# A nanobody against a PBP family phospholipid-binding protein

The starting design is a 118-residue nanobody that rests all three CDRs against loops and short helices of its target, a PBP family phospholipid-binding protein from Lactobacillaceae.

Starting design: EVQLVESGGGVVQPGRSLRLSCAASGFTLFDYLLHWVRQAPGKGLEWIGNIFGKSFINYNPSLKSLVTISRDDSTNTLYLQMNSLRAEDTAIYYCARESKTSGSFDYWGKGTLVTVSS

Target: MKINVSLDDNNFLPDKYAKFAPAENRLNDTPVTNFPITVDEVPDGTQSLAVVFVDYDSVPVAGFVWIHWLAANLPVADIPEDLVHSDVSYTHGTNSKYAQYRQDNPALTQNYVGPTPPDKTHDYTLKVLAVDTQLDLDDGYFLNDFRRAVKGHVLASASVELPARSN

Computed backbone of the complex, before any changes:
């Protein structure tokens, strides 16, 4: 299984998806347009894809790993840009904006939230999982729910690190 | 010029249903987080719910069973369906657009009055 995300000429995640996104790609001054992901060599028997996108470099800054994007029950296909405005049906997981908003703003807390590293370039870790079933998860699921639901169902996974500029 | 125009208000009997409309011009509703809010006589603003993209519709928990928000992108129109209306639903109903940069409401309609009475 292989995944690819196009980086810009300086080998960063393009600004459209990150800290310097233009206004049209923001919600409440937060970047919310997800990048497209090319997915190749998916194992036979795959019934859905799942996405986990996190910042391990946030630990020295925030005290914990920051969850930027959880998505499950995606079609076995390339993942298009801007899923929220697409016809693609999937299950939305809860990101770390939950610490601020709790249940009050699902359009932020259950969406892609783009990298906004405050101090320096961070490497954001994207993982895509090939899953042998549709997972029994509802919109708003947490990472711990995902870990339990996916156990024993992962046929393959692929990871890339996506650097995002602070300056 | 950005404008929001509410319509569909009026006098309605308790227990009946009513659908409000919000016609938008100068921007595409699909691209923004849109809200319905209301203000009862002598009261503050009460948030009803919002809609963003194809995936996100969220409601005030106290109103969730009574209202449905929808959008017709071909006419650039936002809707609020209200069912089982009660006297306490008497209010001026507004649609509002959330600013992408501040998160505050940057444009409002003038409102449409709904009066629920026998």

Numbering runs sequentially along each chain, without an antibody scheme. In CDR1, F30 meets target H85 and L33 meets target L27. In CDR2, F52 and F56 cover the patch around target V84 and A107, while K54 pairs with target D87. CDR3 hydrogen-bonds to the target loop spanning E24 to D29. Every structure and binding outcome here comes from prediction rather than measurement.

1. What does F52M+S55R+N58E do to the starting design? The predicted effect is strongly negative. F52 lies against target L27, V84, H85 and A107, and N58 against target P106, but the variant cannot be placed reliably. Losing the aromatic ring may matter, though the two new charges could also be responsible.

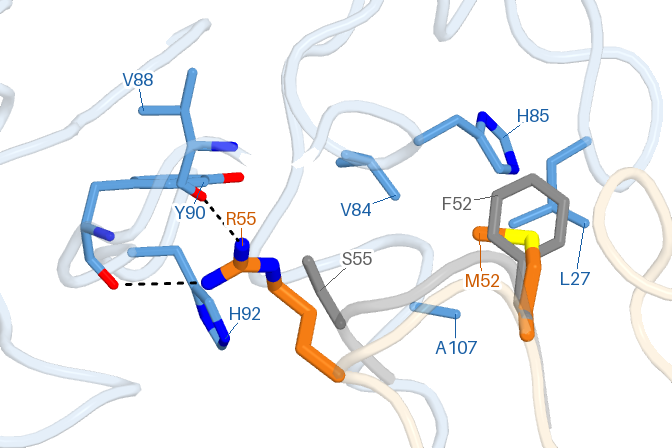
F52M+S55R near target L27, V84, H85 and H92, with old side chains gray, new ones orange and target residues blue. These views use one predicted model apiece and draw its polar contacts as dashes; the text counts only contacts that most of the models share.

2. How does K54L+F56T+K100Y fare? Its predicted effect is large and negative, leaving no dependable binding mode. Leucine cannot preserve the salt bridge from K54 to target D87, and threonine offers less surface than F56 to target V84, H92 and A107. Either could hurt, as could replacing K100, which hydrogen-bonds to the backbone of target E24.

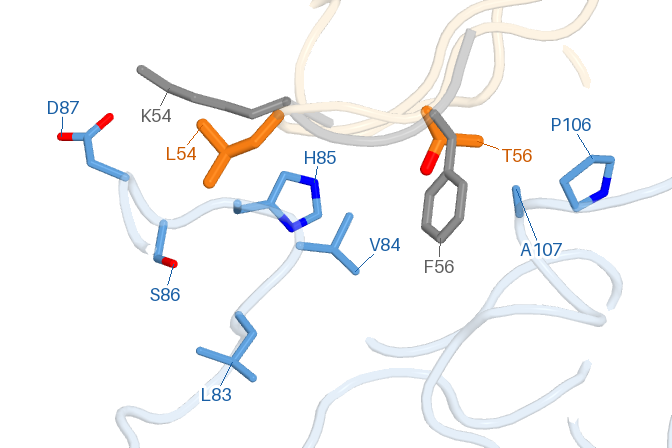
K54L+F56T overlaid on the earlier pose, near target V84, D87 and A107.

3. What follows from G53D+E98D+S102R? A sharply negative predicted effect follows, with the placement uncertain. G53 only grazes target V84 and H85, and E98 and S102 only graze target N28. Such faint contacts explain little, although aspartate may be awkward beside nonpolar target V84.

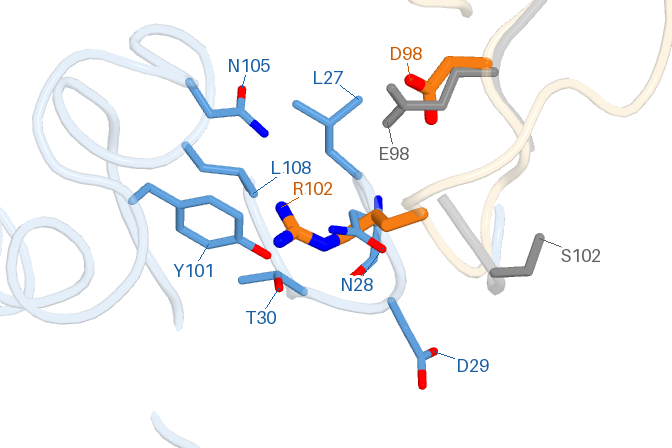
E98D+S102R overlaid on the earlier pose, near target L27, N28 and D29.

4. How does F52Y+F56L compare with the starting design? The predicted effect is positive. Y52 keeps a ring against target L27, V84 and H85, trading A107 for V32. The smaller L56 still covers target V84, H92, Q110 and N111, and binder S55 gains a backbone hydrogen bond with target V84. The pair may let CDR2 seat more closely, and both carry forward in the best design so far.

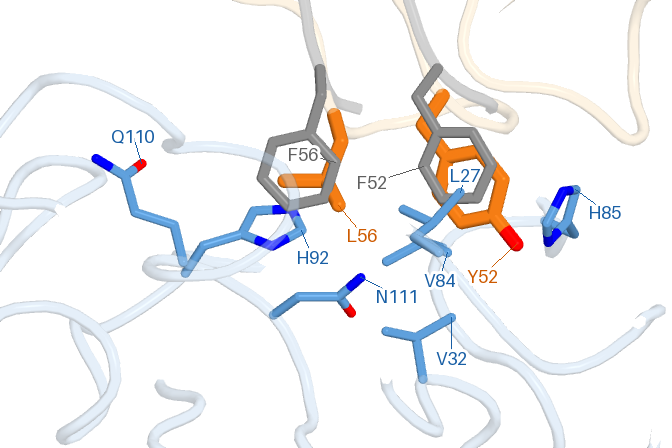
F52Y+F56L among target L27, V32, V84, H85 and H92.

5. What happens on adding Y52I+E98L+S102M? The predicted effect is heavily negative, and no trustworthy pose emerges. Isoleucine removes the ring resting on target L27, V32, V84 and H85. As in trial 1, this suggests an aromatic preference at position 52, but the substitutions beside target N28 may contribute.

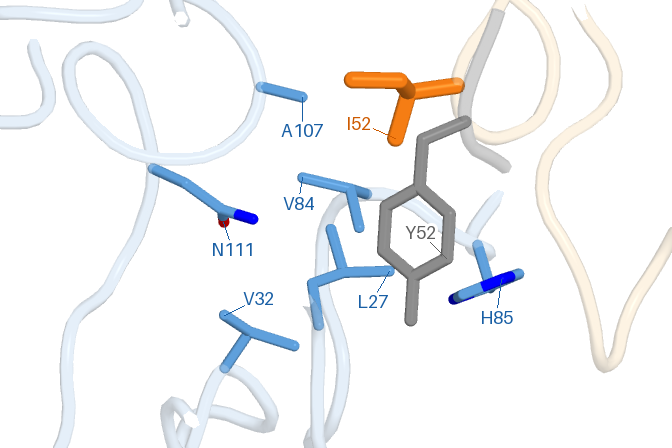
Y52I overlaid on the earlier pose, near target L27, V32, V84 and H85.

6. What about F30L+K54R+G103P? Here the predicted effect is strongly negative, and the contacts do not show why. L30 keeps the interactions of F30 with target H85, R54 retains the salt bridge to target D87 while adding contact with H85, and P103 settles against target N28. Proline might strain CDR3 where glycine allows flexibility.

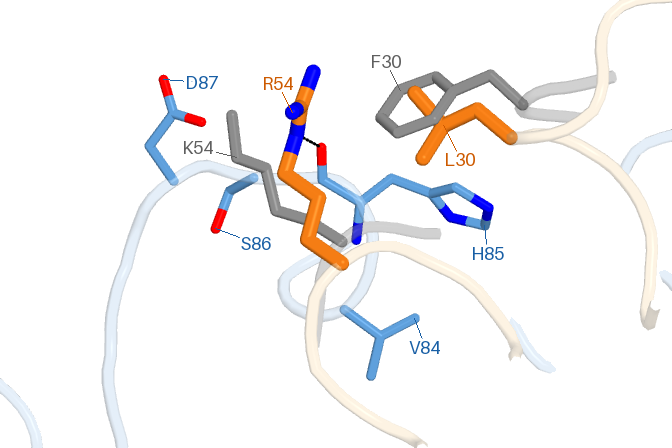
F30L+K54R beside target V84, H85 and D87.

7. Where does L56D+S102M lead? It leads to a large negative predicted effect and an unresolved pose. L56 sits against target V84, H92, Q110 and N111, whereas S102 merely brushes target N28. The likelier cause is therefore aspartate, whose charge is costly to shield from water.

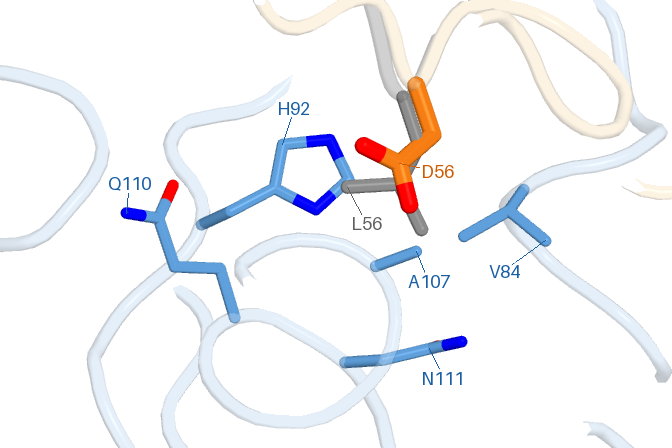
L56D overlaid on the earlier pose, near target V84, H92, Q110 and N111.

8. What does L56K+T101L bring? The predicted effect is severely negative, with no convincing placement. T101 only skims target A23, N28 and D29, while lysine puts a charge where L56 covers target V84. Together with trial 7, this suggests that position 56 dislikes either charge.

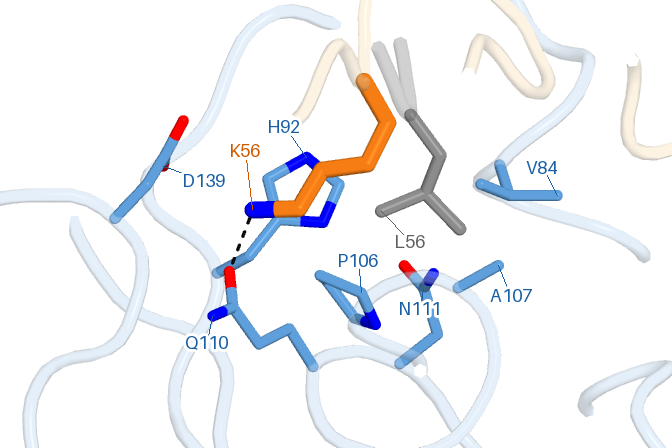
L56K near target V84, H92, Q110 and N111.

9. How does the design respond to Y52F+L56M+E98R? The predicted effect is strongly negative, and the pose becomes uncertain. F52 is accommodated in the starting design, so suspicion falls more on flexible methionine beside target V84 or the charge reversal near target N28. This trial cannot separate them.

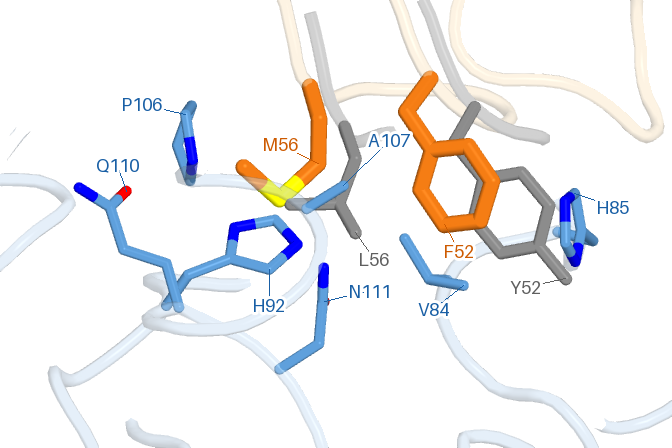
Y52F+L56M near target V84, H85, H92 and A107.

10. What comes of E98Q+K100N+G103N? The predicted effect is positive. Q98 and N103 replace glancing contacts with target N28: Q98 hydrogen-bonds to the backbone of target D104, while N103 bonds to target N105 and leans on target Y101. N100 gives up target E24 and D29 but keeps the backbone bond to N28 and meets L27. Neutral amides, which both donate and accept hydrogen bonds, may suit these polar loops. All three substitutions carry forward.

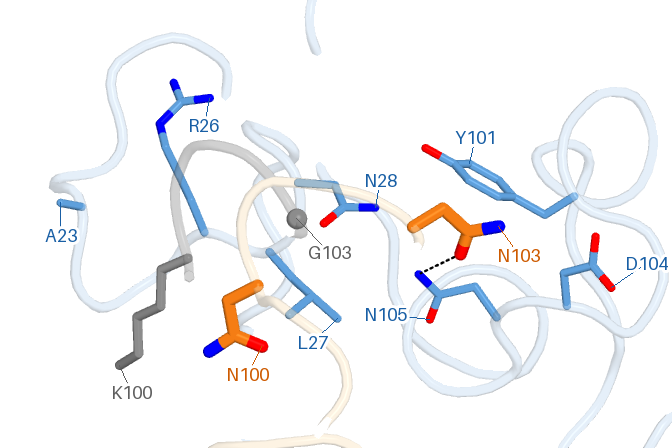
K100N+G103N among target L27, N28, Y101 and N105.

11. What does L33P+K54R+S99N change? Its predicted effect is steeply negative. Position 33 shifts from target N105 and P106 to L27 and A107, and binder Q98 and T101 lose their bonds to target D104 and N28, respectively. R54 still pairs with target D87, and N99 stays peripheral. Proline may disturb how CDR1 supports CDR3, though K54R also appears in the setback of trial 6.

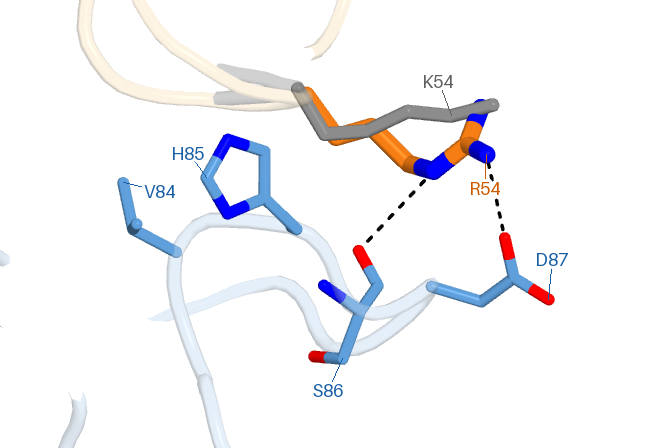
K54R beside target V84, S86 and D87.

12. How does D31R+G53A+T101L turn out? It has a positive predicted effect. Where D31 has no lasting partner, R31 lies against target E24 and forms a salt bridge with target D82. A53 firms up a faint contact with target V84, and L101 exchanges a hydrogen bond to target N28 for packing against A23. Charge pairing and added nonpolar contact plausibly outweigh the losses, which include the backbone bond from K54 to target V84. This becomes the best design so far.

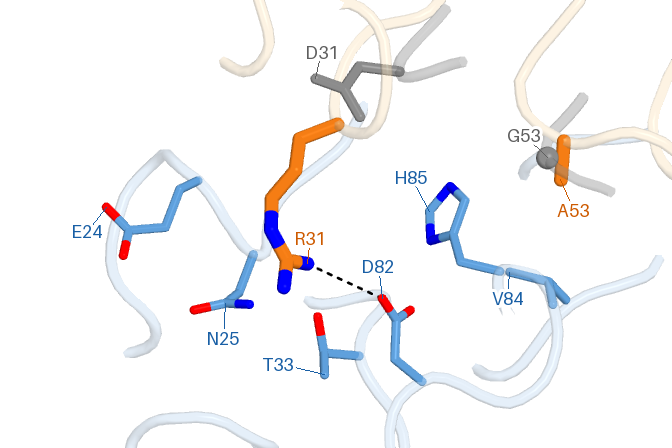
D31R+G53A near target E24, D82 and V84.

13. What results from A53S+N100D+L101N? The predicted effect is strongly negative. S53 adds a hydrogen bond to target V84, but D100 loses target A23, R26 and D29, and N101 swaps packing on target A23 for a bond to N28. Binder R31 also loses its salt bridge. Aspartate may be repelled by a target loop already carrying E24 and D29.

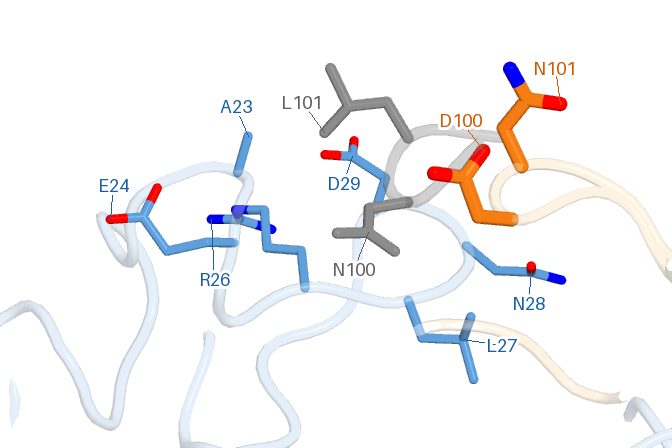
N100D+L101N beside target A23, E24, R26, N28 and D29.

14. What happens with Y52D+S55G+N100L? A large negative predicted effect results, without a credible pose. Aspartate replaces the ring against target L27 and V84, glycine removes the serine side chain beside target H92, and leucine replaces an amide at the loop around target A23 and R26. Any of these could be costly.

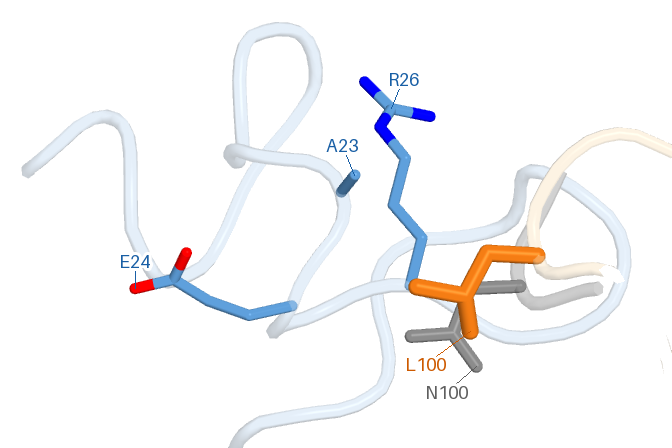
N100L overlaid on the earlier pose, near target A23, E24 and R26.

15. How does F30Y+R31K compare with the best design so far? The predicted effect is roughly neutral, and neither substitution is kept. Y30 holds target H85 just as F30 does. K31 loses the salt bridge to target D82 and scarcely reaches E24, so that bridge may be dispensable, unless tyrosine compensates.

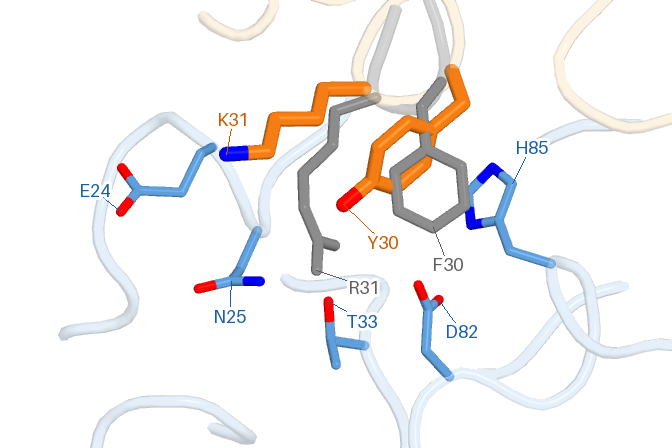
F30Y+R31K near target E24, D82 and H85.

16. What does L56K+L101F+S102D do? The predicted effect is sharply negative, and the binder has no reliable placement. Lysine again replaces the leucine against target V84 and H92, echoing trial 8. Extra bulk beside target A23 and an acid near target D29 may add to the cost.

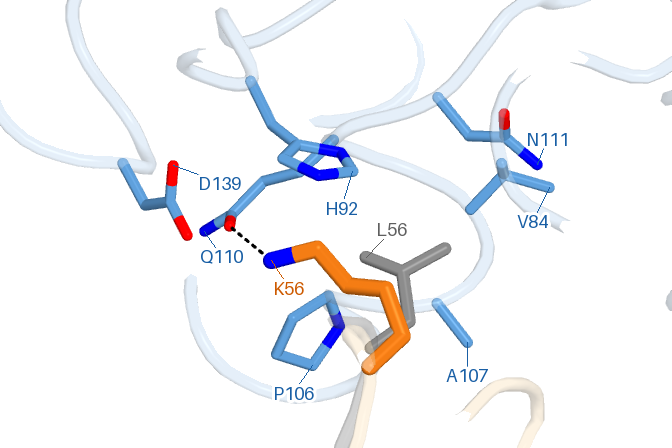
L56K near target V84, H92, A107 and Q110.

The best design overall comes from trial 12 and carries D31R+F52Y+G53A+F56L+E98Q+K100N+T101L+G103N. It is predicted to be far better than the start, with a confidently modelled interface.

Final design: EVQLVESGGGVVQPGRSLRLSCAASGFTLFRYLLHWVRQAPGKGLEWIGNIYAKSLINYNPSLKSLVTISRDDSTNTLYLQMNSLRAEDTAIYYCARQSNLSNSFDYWGKGTLVTVSS

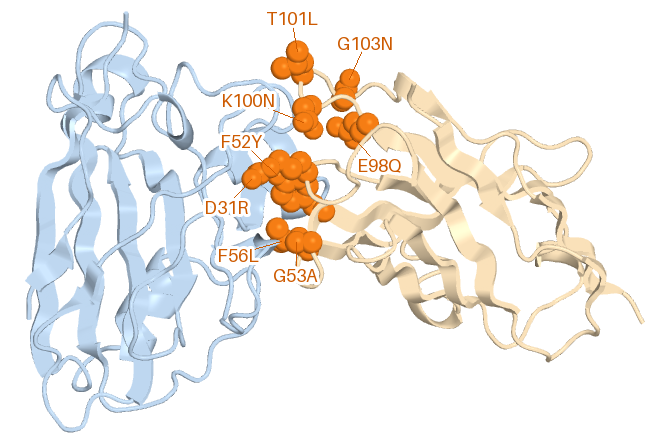
The final complex, with the target pale blue, the binder pale orange and side chains that differ from the start as orange spheres.

Because every trial combines substitutions, preferences at single positions remain inferences. The predictions favor an uncharged CDR2 core over target L27, V84, H85, H92 and A107: an aromatic ring at binder position 52, small residues at 53 and 55, and leucine at 56. In CDR1, they favor an aromatic at 30 against target H85, leucine at 33, and perhaps a basic residue at 31 near target E24 and D82. In CDR3, they favor neutral amides at 98, 100 and 103, backbone pairing with target N28 and D29, and leucine at 101 against target A23. They argue against losing the ring at binder position 52, placing a charge at 56 or an acid at 100, and introducing proline at 33 or 103.